# Shaping a nanobody interface against a putative transcriptional regulator

The target is a putative transcriptional regulator from Eubacteriales, or possibly one domain of it: MNLPLLIQIRAETGLTQKDMAQKLNYKNKASYCLIENGKTKVTIDLALKIKNILKLNEDDFNKIFFEN

The starting binder is a nanobody (VHH): EVQLLESGGGEVQPGGSLRLSCAASGSAISLHSMSWYRQAPGKQREWVSTILIKGWLVYAESVKGRFTISRDNAKNTLYLQMSSLRAEDTAVYYCARRKDGDRSYRSEGFYWGQGTLVTVKP

Predicted structure:
């Protein structure tokens, strides 16, 4: 998972980790912070939710979640 | 045409500091998000830091607390202040700006400078 690219795109979209947690319907930002620290297993369902929130095109989606 | 020219690279001891500059022309940097990337020998280019139009600063985890991105809009110049340098920071550093209308994070979606080499001595 390309965590640096995820962090860059989230920030440049103008969303905080708290904003991401809210959009993912998490109780607090700590749950999202674990994703960006590589501490959370990312399912395909979660990846698709992040794709929708950040409006990722297919190239960036694949680079984050499926390419090394 | 947009041009980005990096300078300030060199050799430094571990724990040392360097300040990189990126002189921009053909476009005002105040109107765009501006980024630093780096590429170590044999590795893929990696994102280092971005300064957003609003002045919001974002860093890759590997450099957070050690590097500071900034800009001087009057000089149309982007900076990267690097401190507490480590051997792993050895790379060619690139200034970058996304092209207008291109939302992609592919290399072709950016204007790139020529790069400036930073070598942290072993």

Numbering is sequential along each chain and follows no antibody scheme. The site comprises a target helix bearing I7 to T13, the following loop with G14 and T16, and a patch around D60. Initially, binder Y37 hydrogen-bonds to target Q8, binder W47 and V58 lie against the helix, and CDR2 and CDR3 both reach target E12.

All structures and binding effects described here are computed, and none is measured. Each variant is made from and compared with the reference, the best design so far.

## Variant 1

The replacements are T to L at position 50 in CDR2 and Y to T at position 105 in CDR3. Both original residues hydrogen-bond to target E12, and the tyrosine also contacts target L5, Q8, I9 and D60.

Predicted binding is weaker, so the starting design remains the reference. The variant has no reliable placement on the target, although disturbing two hydroxyl partners of a carboxylate is a plausible cost.

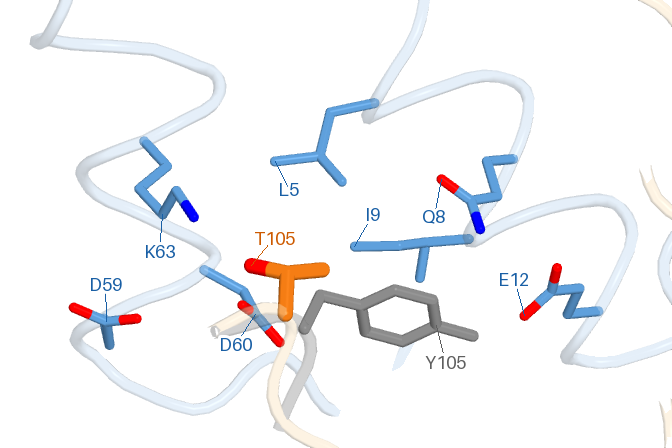
Y to T at position 105, overlaid on the reference pose near target I9, E12 and D60, with the old side chain gray, the new orange and the target blue. The close-ups each come from a single predicted structure, whose polar contacts are dashed; some don't hold up in repeat predictions, and the text doesn't count them.

## Variant 2

This variant combines W to M at position 56 in CDR2 with Y to L at position 105. The tryptophan rests on target G14, while the tyrosine spans the helix and target D60.

Predicted affinity is about the same, and the reference stays. In a shifted pose, the methionine meets target T16 and the leucine target I9 and E12. Binder Y37 takes over from T50 in bonding to target E12, so rearrangement may offset the lost contacts.

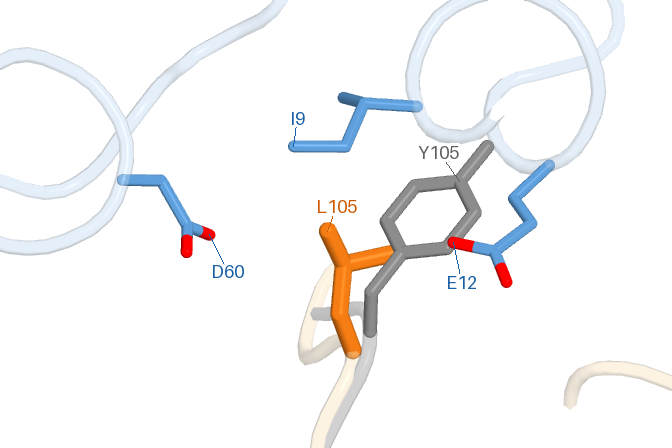
Y to L at position 105 near target I9, E12 and D60, with the old binder overlaid on the new pose.

## Variant 3

Next come W to N at position 56 and F to Y at position 110 in CDR3. The tryptophan touches target G14, whereas the phenylalanine has no lasting contact.

The modelled interaction gets much stronger, and this variant becomes the reference. The pose shifts, bringing the asparagine against target T16. Binder Y110 and S35 now hydrogen-bond to target E12 in place of binder T50, and binder S33 bonds to the backbone of target A11. Hydroxyls gathered around the carboxylate probably help, though neither replacement is tested alone.

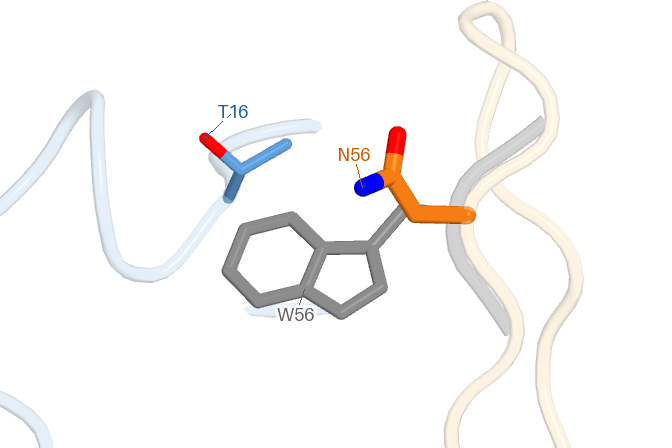
W to N at position 56 beside target T16, with the old binder overlaid on the new pose.

## Variant 4

CDR1 receives S to G at position 33 and S to T at position 35. The first serine contacts target A11 and E12, and the second hydrogen-bonds to that glutamate.

Predicted affinity decreases sharply, and neither replacement is kept. Threonine preserves the bond, but glycine makes no stable contact, and binder Y105 stops packing against target D60. The missing side chain or crowding by the added methyl group could be responsible.

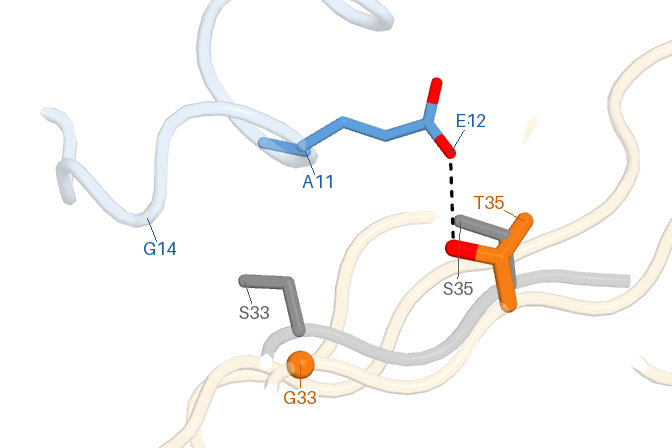
S to G at position 33 and S to T at position 35, with target A11, E12 and G14.

## Variant 5

Here S to R at position 33 accompanies Y to N at position 105. The serine touches target A11 and E12. In the current pose, the tyrosine lies against target I9 and D60 and bonds to T13.

The variant is far inferior by the score and is set aside. Arginine bonds to the target backbone at E12 and T13, and asparagine to target D60, but binder S35 and Y37 lose their bonds to target E12 and Q8, respectively. The new polar contacts apparently fail to repay that disruption.

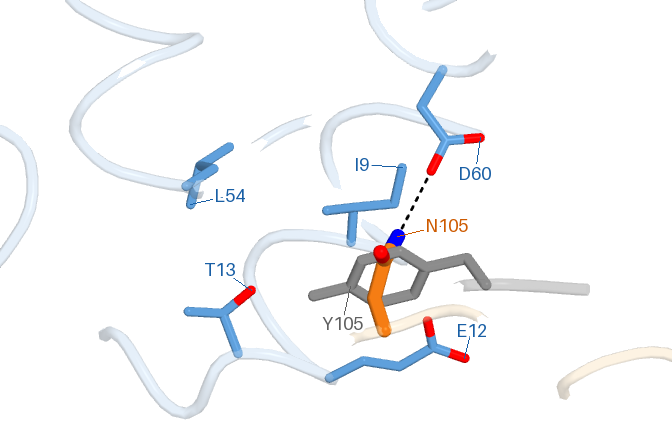
Y to N at position 105 among target I9, T13 and D60.

## Variant 6

The replacements are L to K at position 52 in CDR2 and Y to V at position 105. The leucine covers target A11 and G14 to T16, and the tyrosine meets target I9, T13 and D60.

Predicted binding is much weaker, leaving the reference unchanged. No dependable pose emerges. Burying a charge against the loop or shortening the aromatic side chain might each be costly.

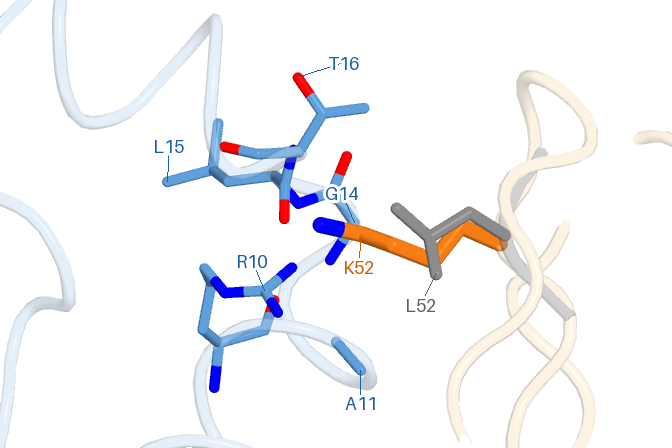
L to K at position 52, overlaid on the reference pose near target A11, G14, L15 and T16.

## Variant 7

This variant pairs S to N at position 33 with L to T at position 52. The serine bonds to the backbone of target A11, and the leucine lies across the adjoining loop.

Predicted affinity increases, and both replacements enter the reference. Asparagine bonds to the backbone of target E12, while threonine touches target G14. Small polar residues may suit the end of the helix, enough to outweigh losing the salt bridge from binder K54 to target D19 and the bond from binder Y105 to target T13.

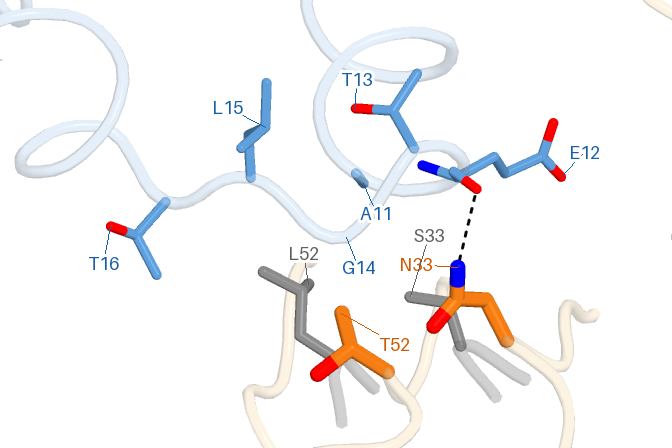
S to N at position 33 and L to T at position 52, along target A11 to T16.

## Variant 8

Now T to S at position 52 joins Y to I at position 110. The threonine touches target G14, and the tyrosine hydrogen-bonds to target Q8 and E12.

The modelled interaction gets weaker, so the reference holds. Serine only grazes target G14, and isoleucine makes no persistent contact. Losing the tyrosine's hydrogen bonds is the likelier cause.

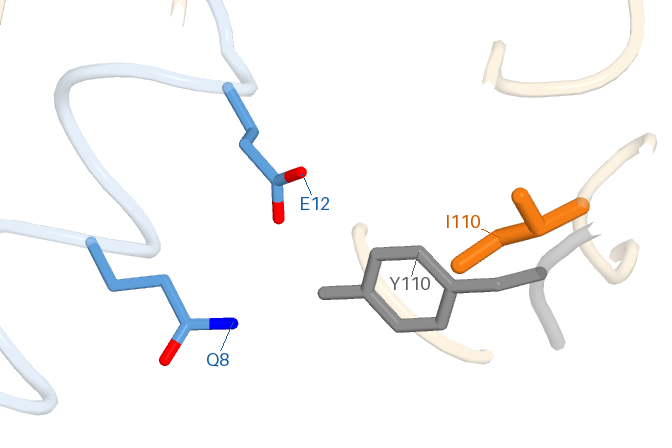
Y to I at position 110, with target Q8 and E12.

## Variant 9

The replacements are N to Q at position 33 and Y to H at position 105. The asparagine bonds to the backbone of target E12, and the tyrosine contacts target I9 and D60.

By the score this variant is inferior, and it is dropped. Both new residues hydrogen-bond to target E12, but binder S35 and Y37 cease to do so. New donors seem to displace existing ones around the carboxylate.

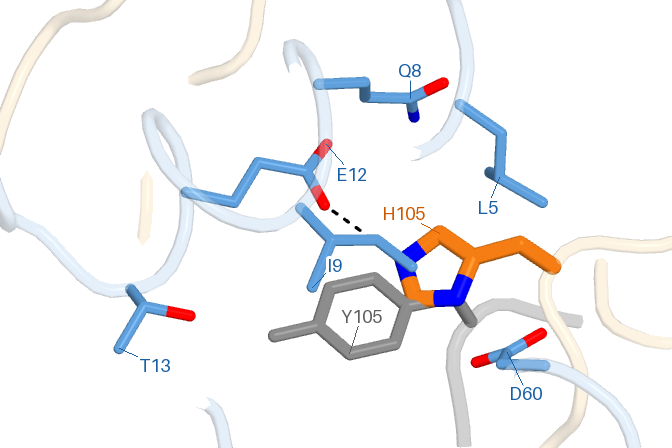
Y to H at position 105 near target L5, I9, E12 and D60.

## Variant 10

Here T to N at position 52 comes with D to S at position 100 in CDR3. The threonine rests on target G14, while the aspartate has no regular target partner.

Predicted affinity decreases, and the reference stands. Asparagine gains a hydrogen bond to the backbone of target G14, and serine stays out of contact. These contacts do not explain the decline.

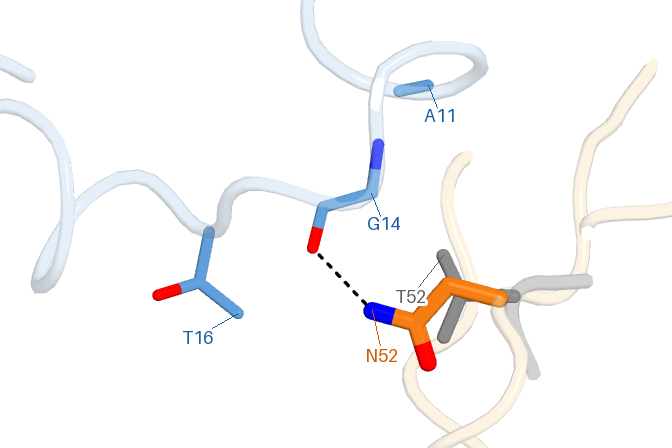
T to N at position 52 beside target A11, G14 and T16.

## Variant 11

CDR2 receives T to Y at position 50 and T to H at position 52. The first threonine sits against target A11 and E12, the second against target G14.

The modelled interaction gets far weaker, and both replacements are discarded. The pose is uncertain, but two rings may be too bulky for such a close approach to the helix.

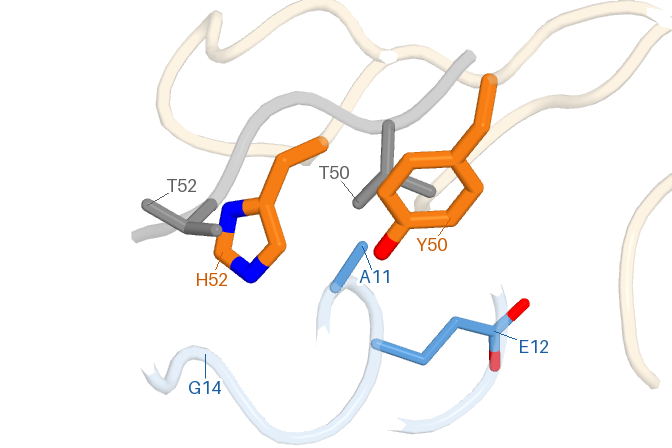
T to Y at position 50 and T to H at position 52, with target A11, E12 and G14.

## Variant 12

This variant carries V to Y at position 58 in CDR2 and R to S at position 106 in CDR3. The valine contacts target A11, and the arginine brushes target D59 and K63.

Predicted binding is weaker, so neither is retained. Tyrosine still meets target A11, while serine has no steady partner. The ring may add little, and removing a positive charge near target D59 and D60 may reduce attraction.

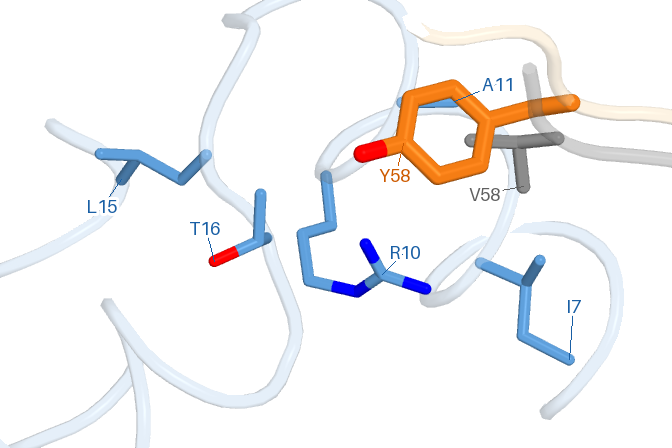
V to Y at position 58 near target I7, R10 and A11.

## Variant 13

CDR3 takes R to S at position 103 and Y to E at position 105. The arginine lightly touches target N57 and D60. The tyrosine lies on target I9 and D60, with a backbone hydrogen bond to the latter.

Predicted affinity decreases greatly, and the reference is unchanged. Neither new residue holds a contact, although binder R106 gains a salt bridge to target D60. Glutamate probably suits neither a hydrophobic nor an acidic neighbor.

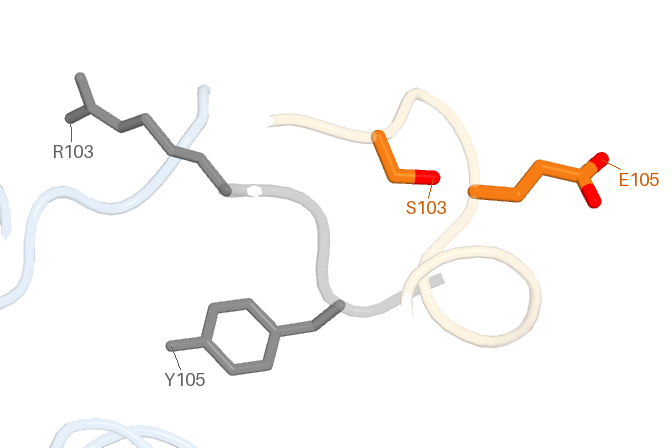
R to S at position 103 and Y to E at position 105, with the old binder overlaid on the new pose.

## Variant 14

The replacements are S to D at position 35 and Y to A at position 110. Both original residues hydrogen-bond to target E12.

The result is far inferior by the score and is not carried forward. No trustworthy pose is found. Two hydroxyl donors are gone, and the aspartate would be expected to repel target E12.

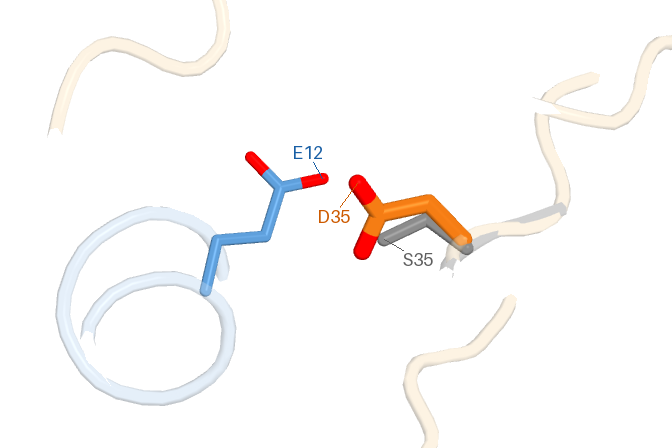
S to D at position 35, overlaid on the reference pose beside target E12.

## Variant 15

Here T to S at position 52 is paired with S to G at position 104 in CDR3. The threonine contacts target G14, and the original serine skims target N57 and D60.

Predicted binding is stronger, making this the reference. Both new residues touch those same partners only lightly, and binder W47 gains contact with target A11. The contacts explain little, though glycine may let CDR3 settle more easily. Serine at binder position 52 also appears in variant 8, which further implicates position 110 in that decline.

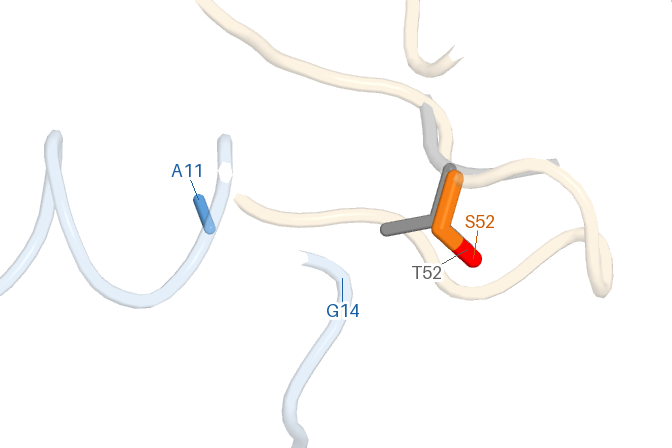
T to S at position 52 beside target A11 and G14.

## Variant 16

This variant combines T to V at position 50 with N to Q at position 56. The threonine lies against target A11 and E12, and the asparagine against target T16.

The modelled interaction gets much weaker, so the reference stays. Those contacts persist, and glutamine adds a hydrogen bond to target R10. The contacts leave the loss unexplained, though a methyl in place of a hydroxyl beside target E12 may be unfavorable.

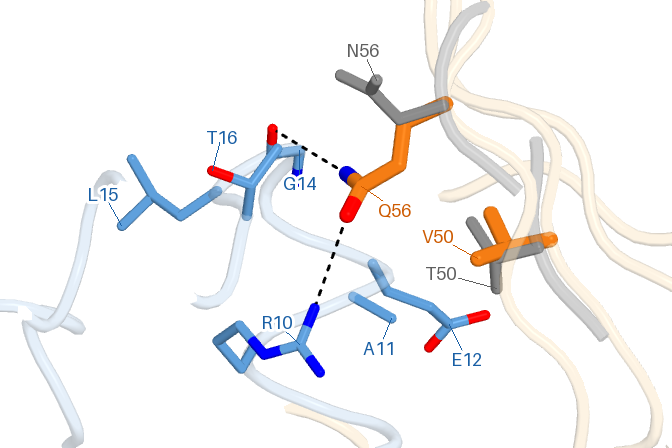
T to V at position 50 and N to Q at position 56, with target R10, A11, E12 and T16.

## Variant 17

The replacements are S to H at position 35 and Y to K at position 105. The serine bonds to target E12, and the tyrosine contacts target I9 and D60.

Predicted affinity decreases steeply, and neither is adopted. Histidine touches target E12 without bonding, binder Y110 loses its own bond there, and lysine finds no stable partner. The imidazole ring may crowd the network around the carboxylate.

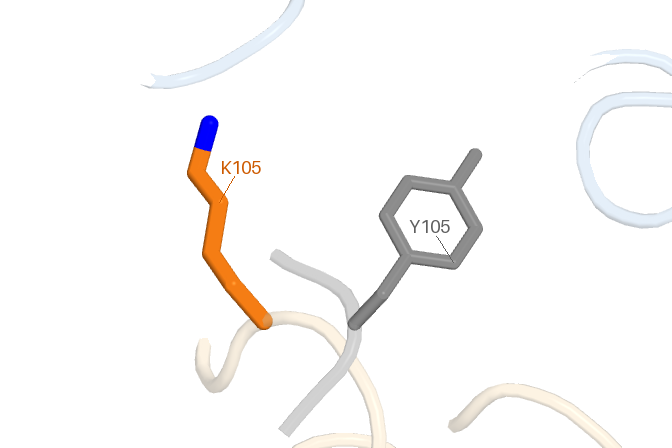
Y to K at position 105, with the old binder overlaid on the new pose.

## What this target wants from a binder

The best design is variant 15, with far stronger predicted binding than the start: EVQLLESGGGEVQPGGSLRLSCAASGSAISLHNMSWYRQAPGKQREWVSTISIKGNLVYAESVKGRFTISRDNAKNTLYLQMSSLRAEDTAVYYCARRKDGDRGYRSEGYYWGQGTLVTVKP

It carries the new residues N33, S52, N56, G104 and Y110, and its interface is modelled with confidence.

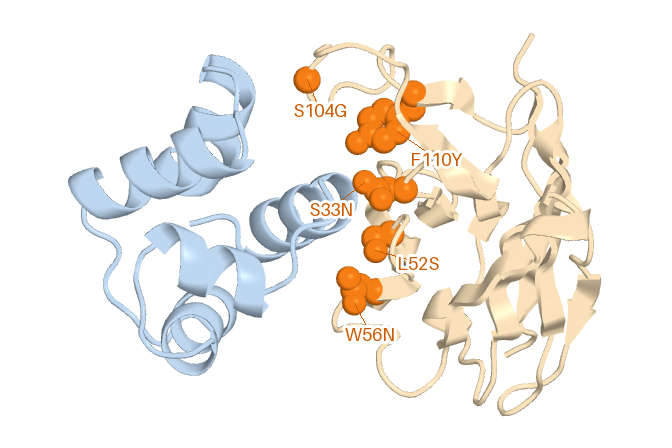
The final complex, with the target pale blue, the binder pale orange and side chains that differ from the start as orange spheres.

The predictions favor neutral hydrogen-bond donors around target E12. Binder S35, Y37 and Y110 supply them, while binder N33 bonds to that residue's backbone and Y37 also holds target Q8. Binder W47 and V58 provide hydrophobic cover along the helix.

Toward the target loop, the favored binder residues are compact and polar: T50, S52 and N56. In CDR3, the predictions favor G104 beside Y105, which lies on target I9 and D60, although leucine at 105 is tolerated in one shifted pose.

They disfavor bulk at binder positions 35, 50 and 52, charge at 35, 52 or 105, and removal of hydroxyls near target E12. Because the replacements come in pairs, these preferences are inferences. An added hydrogen bond does not by itself raise predicted affinity, especially when it displaces an existing one.